# Shaping a nanobody against a BON domain-containing protein

The starting design is a nanobody modelled against a largely helical site on a BON domain-containing protein from Candidatus Chisholmbacteria.

Target sequence: MNGNSATPAQKANEQYRQIITDMLQELNQVLDDHVVVKIARGVPGLTVADTGQVEAIEGDPQAVVQGVVDQFVGLSNKVVVKTLQPLLRQCPWIKVPGVS

Starting nanobody: QVQLVESGGGLAQAGGSLRLSCAASGRTSGIISMAWFRQPPGKEREFVAAGYWSDGSTYYADSVKGRFTISRDNAKNTVYLQMNSLKPEDTAVYYCAALVRSERNPNKLSVYWGQGTQVTVSS

Predicted structure:
Amino acid sequence: MNGNSATPAQKANEQYRQIITDMLQELNQVLDDHVVVKIARGVPGLTVADTGQVEAIEGDPQAVVQGVVDQFVGLSNKVVVKTLQPLLRQCPWIKVPGVS
Amino acid sequence: QVQLVESGGGLAQAGGSLRLSCAASGRTSGIISMAWFRQPPGKEREFVAAGYWSDGSTYYADSVKGRFTISRDNAKNTVYLQMNSLKPEDTAVYYCAALVRSERNPNKLSVYWGQGTQVTVSS
């Protein structure tokens, strides 16, 4: 094993935390102020620092990523698609309402 | 700037109904969507329902789909949330939100929030 620092589940969790952190950083480029963190904190199982860094995911990480997408689609599905397109390619299970 | 005023909250029994209103005023020409979020006791604010100005489409959180309906008065900048088949889990402060195009920076969007209206659903 690669030392004693991370199991496969811990590595997958870290990858999902980074994906969501990147999503929030991209959304921060197009939304004013601290609204991105406030909205992200409404996702069950997600812990987000004031900086936008995802600190923890509890439960099914794929469901948590979908929860993040759903929250921001609540403001605009066009913003979600335009802003997050490269990151959504890393998440093929994700459904965005109003997009085929 | 945009101002949002929610109304219509109150106490309901499980299985009952309430209708919330959100009236927008100020620079309403820049509004591109309006939405309802809610904050249950001890939890963070979560998405409920949204309506888009451009094509009139709507979106709902899974937990309210089929029970809640968002609608808009075409003559006013007012959105409504019809809440049917209420459950105790729907107890929350309900916030109206508006996504507005920034005049100062056209690459940026602003989110405005109302002060919220309490909805309490007893069993």

Numbering runs sequentially along each chain, not by an antibody scheme. All structures and outcomes here are computed, not measured.

The nanobody's CDR3 lies along target residues N28 to D32, while CDR2 meets the stretch from V73 to N77. Its S33, F37, L99 and V111 gather around target L75, and its framework also reaches R41, I39 and Q71.

Each variant is compared with the template, the best design so far. Its swaps are carried forward only if it improves on that template.

## 1. S33F and K108N

Might the S33F, K108N variant be expected to bind more poorly? Yes, far more poorly, with no reliable pose. In the template, S33 in CDR1 hydrogen-bonds to the backbone of target L75. K108 in CDR3 bonds to the backbone of target N28 and Q29 and rests against Q29 and V30. Phenylalanine lacks serine's hydroxyl and asparagine lacks lysine's reach, so either could be responsible.

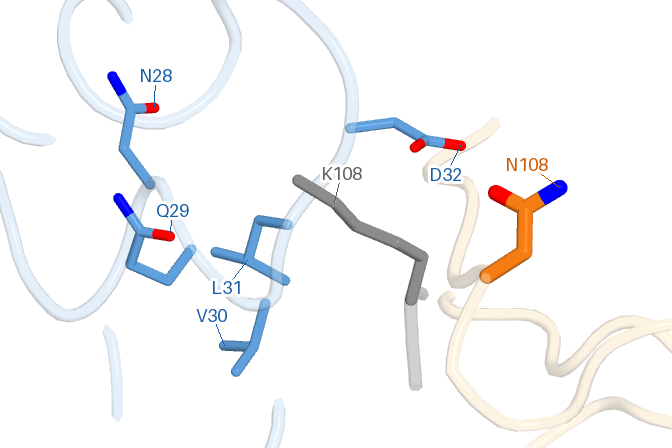
K108N, laid onto the earlier pose near target N28 to D32, with the old side chain gray, the new one orange and target residues blue. Throughout, dashed lines are the polar contacts of just the one model drawn; the text goes by what most predictions agree on, which may be fewer bonds.

## 2. K108Q

Following K108Q, how does predicted binding compare with the template's? It is far worse, and the model cannot place the nanobody with confidence. Glutamine can donate hydrogen bonds, but is shorter and uncharged. Lysine's length or charge probably matters for engaging the target backbone at N28 and Q29.

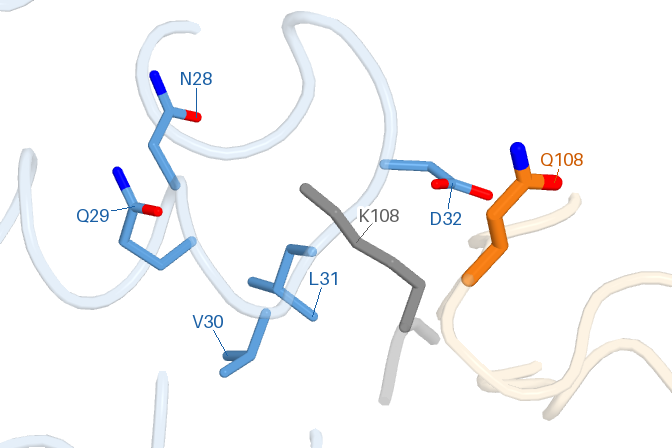
K108Q, laid onto the earlier pose beside target N28, Q29 and V30.

## 3. Y52T

Where does the Y52T variant land relative to the template? On par in predicted binding. Y52 in CDR2 hydrogen-bonds to the backbone of target V73 and N77 and leans on S76 and N77. Threonine makes no lasting contact, so the contacts do not explain the tie. Tyrosine stays.

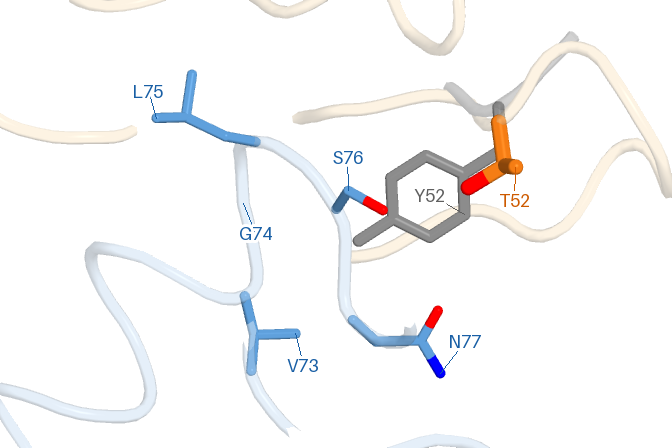
Y52T, with target V73 to N77.

## 4. L109F

If you tried L109F, what would you anticipate for binding? The prediction is an improvement. L109 in CDR3 pairs its backbone with target V30 and D32 and touches L31 and V79. Phenylalanine keeps only the V30 bond and V79 contact. Elsewhere, nanobody S54 gains a hydrogen bond to target K78, while K108 loses its bond to N28.

The larger ring may suit the hydrophobic surface at V79, though the contacts alone do not establish why. This variant becomes the template.

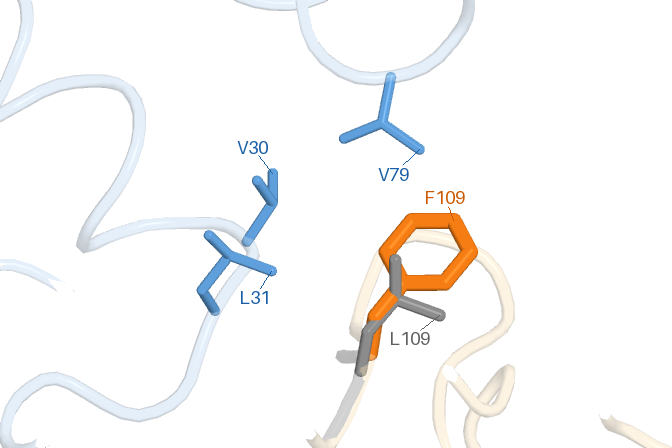
L109F, with target V30, L31 and V79.

## 5. S33G and S54A

Does pairing S33G with S54A compromise binding? Yes, severely in the prediction, and no dependable pose remains. Each swap removes a hydroxyl: S33 bonds to the target's L75 backbone, and S54 in CDR2 to its K78. Either loss could matter.

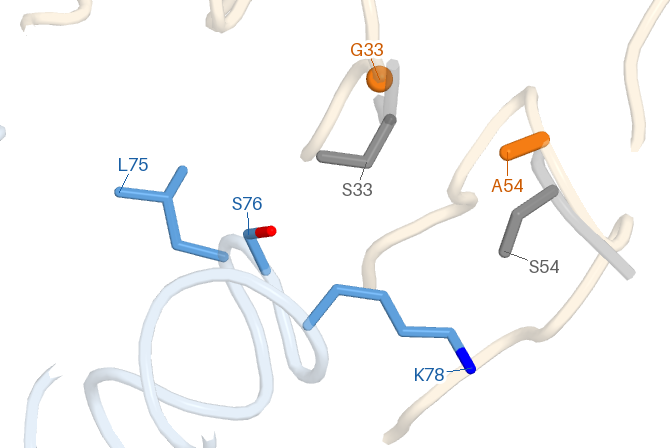
S33G and S54A, with target L75, S76 and K78.

## 6. A50I and F109L

Is predicted binding lower or higher after A50I and F109L? Much lower, with the placement uncertain. F109L merely restores the starting leucine beside target V79, which supported a pose, so suspicion falls on A50I. A50 in CDR2 sits against target G74, and a close approach to glycine probably leaves no room for isoleucine.

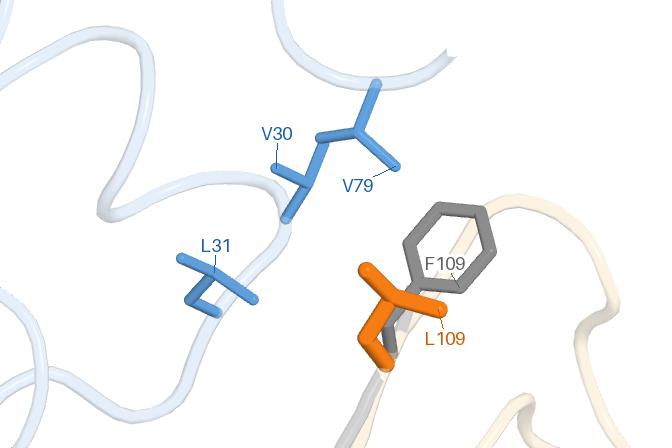
F109L, with target V30, L31 and V79.

## 7. F109W and V111F

Might the F109W, V111F variant be expected to bind more poorly? Yes, by a wide margin, and it finds no convincing pose. In the template's CDR3, F109 rests on target V79 and V111 on V35 and L75. Both swaps stay hydrophobic but add bulk, so one or both may overfill the space.

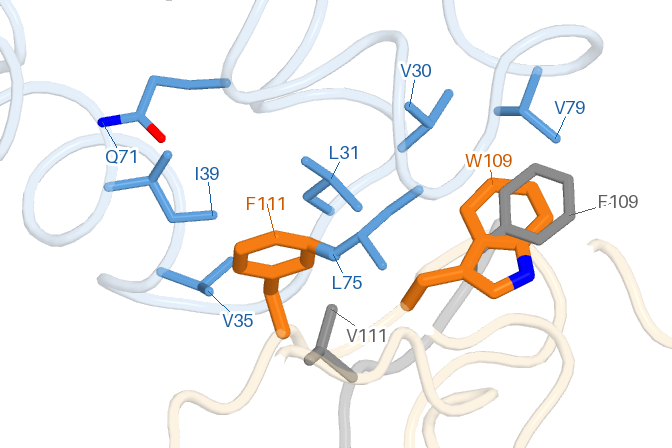
F109W and V111F, with target V30, V35, L75 and V79.

## 8. S33G and L99Y

Following S33G and L99Y, how does modelled binding compare? It is far worse, without a trustworthy pose. Both positions serve target L75, S33 through a hydrogen bond and L99, in CDR3, through nonpolar contact. Glycine cannot supply that side-chain bond and tyrosine may crowd the site, but the effects cannot be separated.

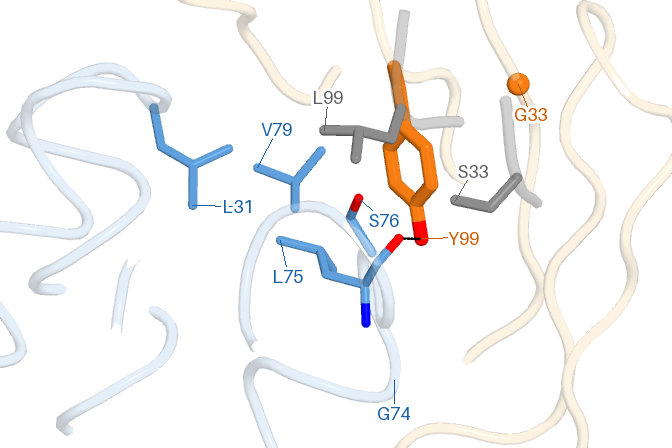
L99Y and S33G, with target L31, L75, S76 and V79.

## 9. S33A

Where does S33A land relative to the template? Far below it in predicted binding, with no settled pose. Alanine is essentially serine without its hydroxyl, so this lone swap suggests that the hydrogen bond to the target's L75 backbone is an anchor.

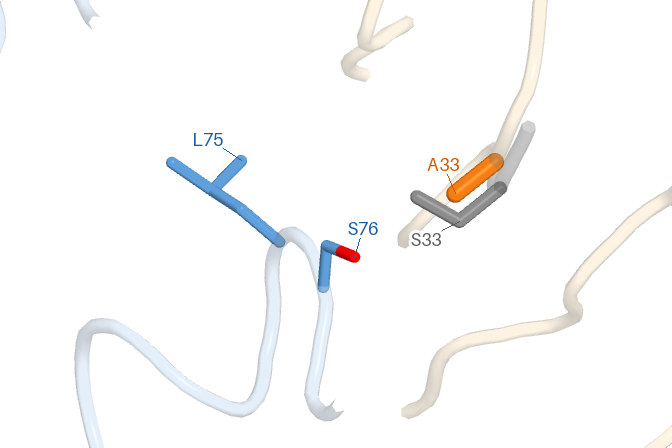
S33A, with target L75 and S76.

## 10. L99V

If you tried L99V, what would you anticipate? Essentially no change in predicted binding. Valine touches target L75 as leucine does, so a smaller aliphatic side chain appears sufficient. The template keeps leucine.

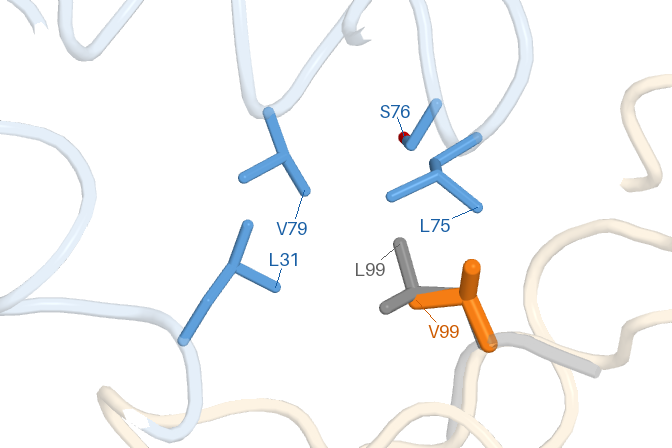
L99V, with target L31, L75, S76 and V79.

## 11. S33V and L99Y

Do S33V and L99Y compromise binding? Yes, the model predicts a steep decline and offers no firm pose. Valine cannot reproduce serine's bond to the target's L75 backbone, and tyrosine replaces leucine's snug contact there with a large ring. Because losing the hydroxyl is already damaging alone, this says little about tyrosine.

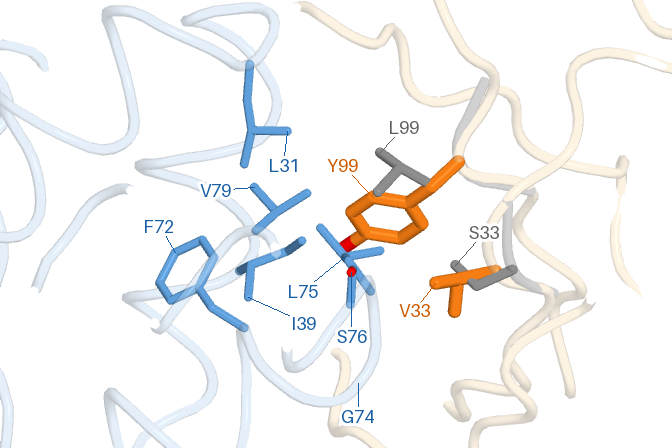
L99Y and S33V, laid onto the earlier pose near target G74, L75 and S76.

## 12. A50T and L99E

Is expected binding lower or higher after A50T and L99E? Far lower, and the pose is unresolved. Threonine adds a branch where A50 meets target G74, while glutamate brings a charge where L99 meets the hydrophobic L75. Crowding, a buried charge or both could be the cause.

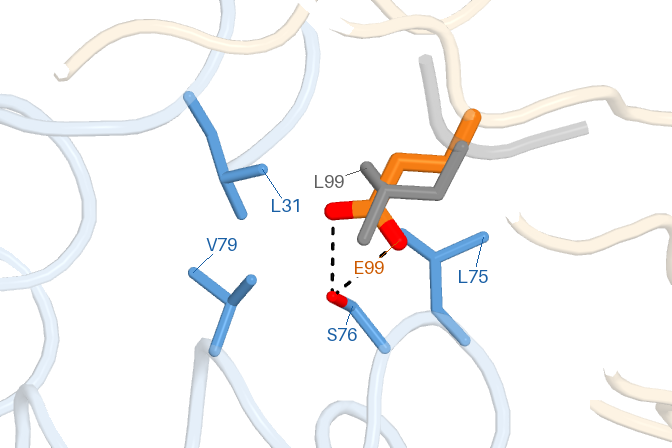
L99E, with target L31, L75, S76 and V79.

## 13. Y59T and N107D

Might the Y59T, N107D variant be expected to bind more poorly? No, it should bind better. In the current template, Y59 in CDR2 hydrogen-bonds to target D70 and touches V73 and P97. Threonine gives up the bond but keeps both nonpolar contacts. In CDR3, N107 grazes target V30 and K82, whereas aspartate grazes only V30.

These contacts do not explain the gain, and neither swap can be credited alone. Both enter the template.

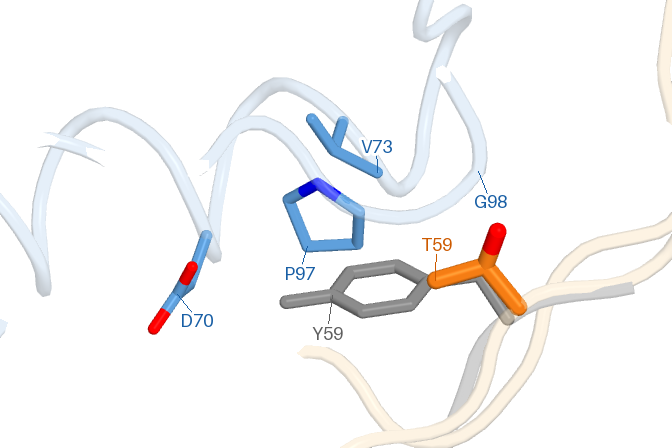
Y59T, with target D70, V73, P97 and G98.

## 14. W53R

Following W53R, how does the nanobody compare with the template? Its predicted binding is comparable. Neither tryptophan nor arginine at this CDR2 position makes sustained contact with the target, which probably explains the tolerance. Tryptophan stays.

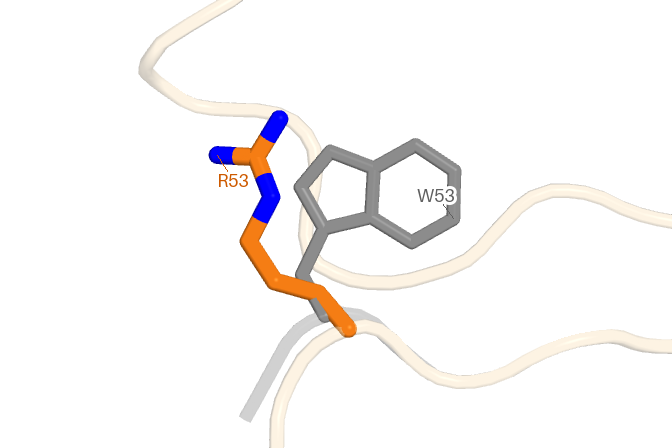
W53R, with no target residue near enough to draw.

## 15. S33T and T59I

Where does the S33T, T59I variant land relative to the template? Above it in predicted binding. T33 preserves the hydrogen bond to the target's L75 backbone and adds packing against that residue, plausibly through its extra methyl group. I59 keeps the contact with target P97 but loses V73.

Elsewhere, nanobody Y52 regains a bond to the target's N77 backbone, and D107 forms a salt bridge with target K82. The gain belongs to the pair, and both swaps join the template.

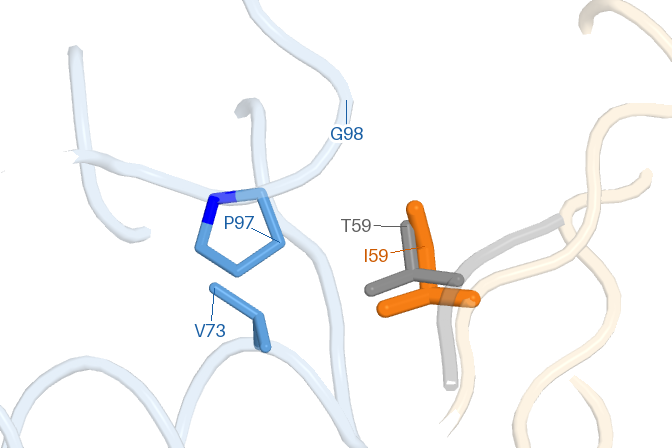
T59I, with target V73, P97 and G98.

## 16. I59Y and V111M

If you tried I59Y with V111M, what would you anticipate? A large predicted decline. Tyrosine extends the contact at target P97 to V73 and D70, hydrogen-bonding to the latter. Methionine adds target I39 to valine's V35 and L75.

The framework, however, lets go: F37 loses target G74, and R45 loses its packing on K38 and its backbone bond to Q71. The larger side chains may shift the nanobody, gaining local contacts at the expense of overall fit.

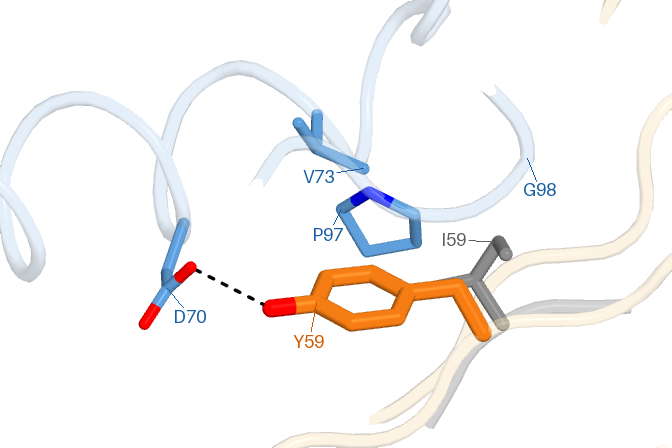
I59Y, with target D70, V73, P97 and G98.

## 17. Y52R and K108N

Do Y52R and K108N compromise binding? Yes, heavily according to the model, which finds no secure pose. The swaps replace the tyrosine bonded to the target backbone at V73 and N77 and the lysine bonded to it at Q29. Given the K108Q result, losing lysine may be enough, leaving arginine's effect unknown.

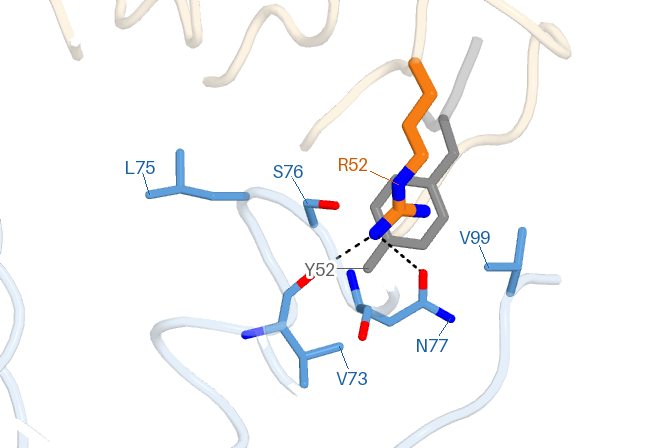
Y52R, with target V73, L75, S76 and N77.

## 18. I59F and V111L

Is predicted binding lower or higher after I59F and V111L? Much lower. Phenylalanine reaches target D70 and V73 as well as P97, and leucine keeps valine's contacts with V35 and L75. Yet nanobody F37 again loses target G74, R45 comes off K38, and Y52 loses its N77 bond. Added bulk may again disturb the seating, though either swap could be responsible.

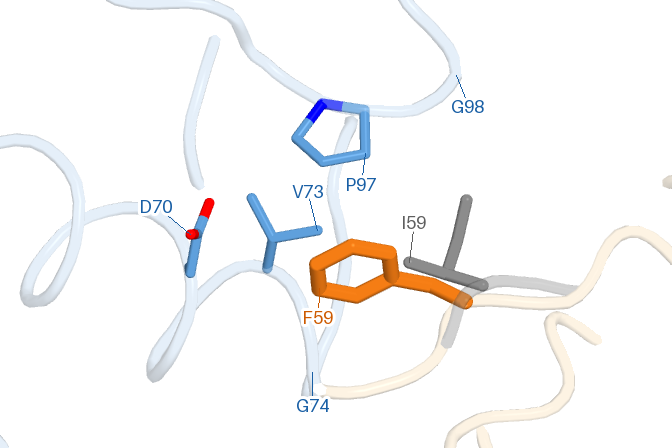
I59F, with target D70, V73, G74 and P97.

## 19. T33M and I59L

Might the T33M, I59L variant be expected to bind more poorly? Yes, far more poorly, with no credible pose. Leucine reshapes the side chain touching target P97, while methionine removes the hydroxyl that bonds to the target's L75 backbone. That loss is the likelier cause, judging by S33A, but it is not isolated here.

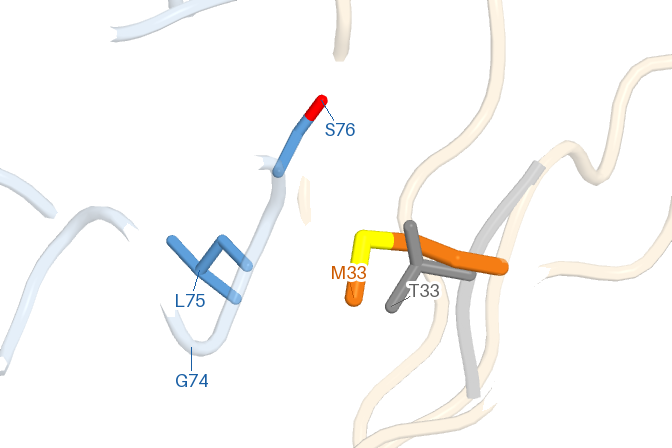
T33M, with target G74, L75 and S76.

## What this target wants

The best design comes from variant 15 and differs from the start by S33T, Y59I, N107D and L109F. Its modelled interface is confident, and its predicted binding is far better than the starting design's.

Final nanobody: QVQLVESGGGLAQAGGSLRLSCAASGRTSGIITMAWFRQPPGKEREFVAAGYWSDGSTIYADSVKGRFTISRDNAKNTVYLQMNSLKPEDTAVYYCAALVRSERNPDKFSVYWGQGTQVTVSS

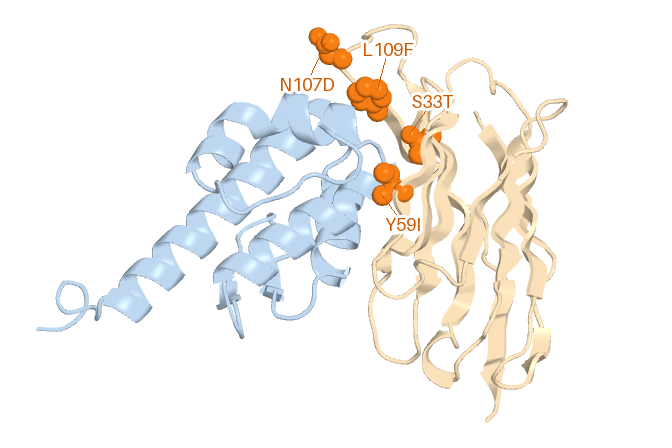
The final complex, with the target pale blue, the nanobody pale orange and the side chains changed from the start as orange spheres.

The predictions favor a close fit around target G74 and L75. Nanobody position 33 needs a small hydroxyl-bearing side chain, serine or threonine, to bond to the L75 backbone. Leucine or valine suits position 99, while alanine at 50 and valine at 111 are the safest choices. Framework residues F37, R45, F47 and W113 complete the seat against target K38, I39, Q71, G74 and L75.

In CDR3, the predictions favor lysine at 108 for the target's Q29 backbone and phenylalanine at 109 against V79. D107 opposite target K82 and I59 against P97 belong to the best design, though neither is tested alone. Position 53 accepts arginine, and position 52 accepts threonine.

The predictions argue against removing the hydroxyl at 33 or shortening and neutralizing K108. Extra bulk at 50 or 111 and a charge at 99 also look risky, although that evidence comes from paired swaps.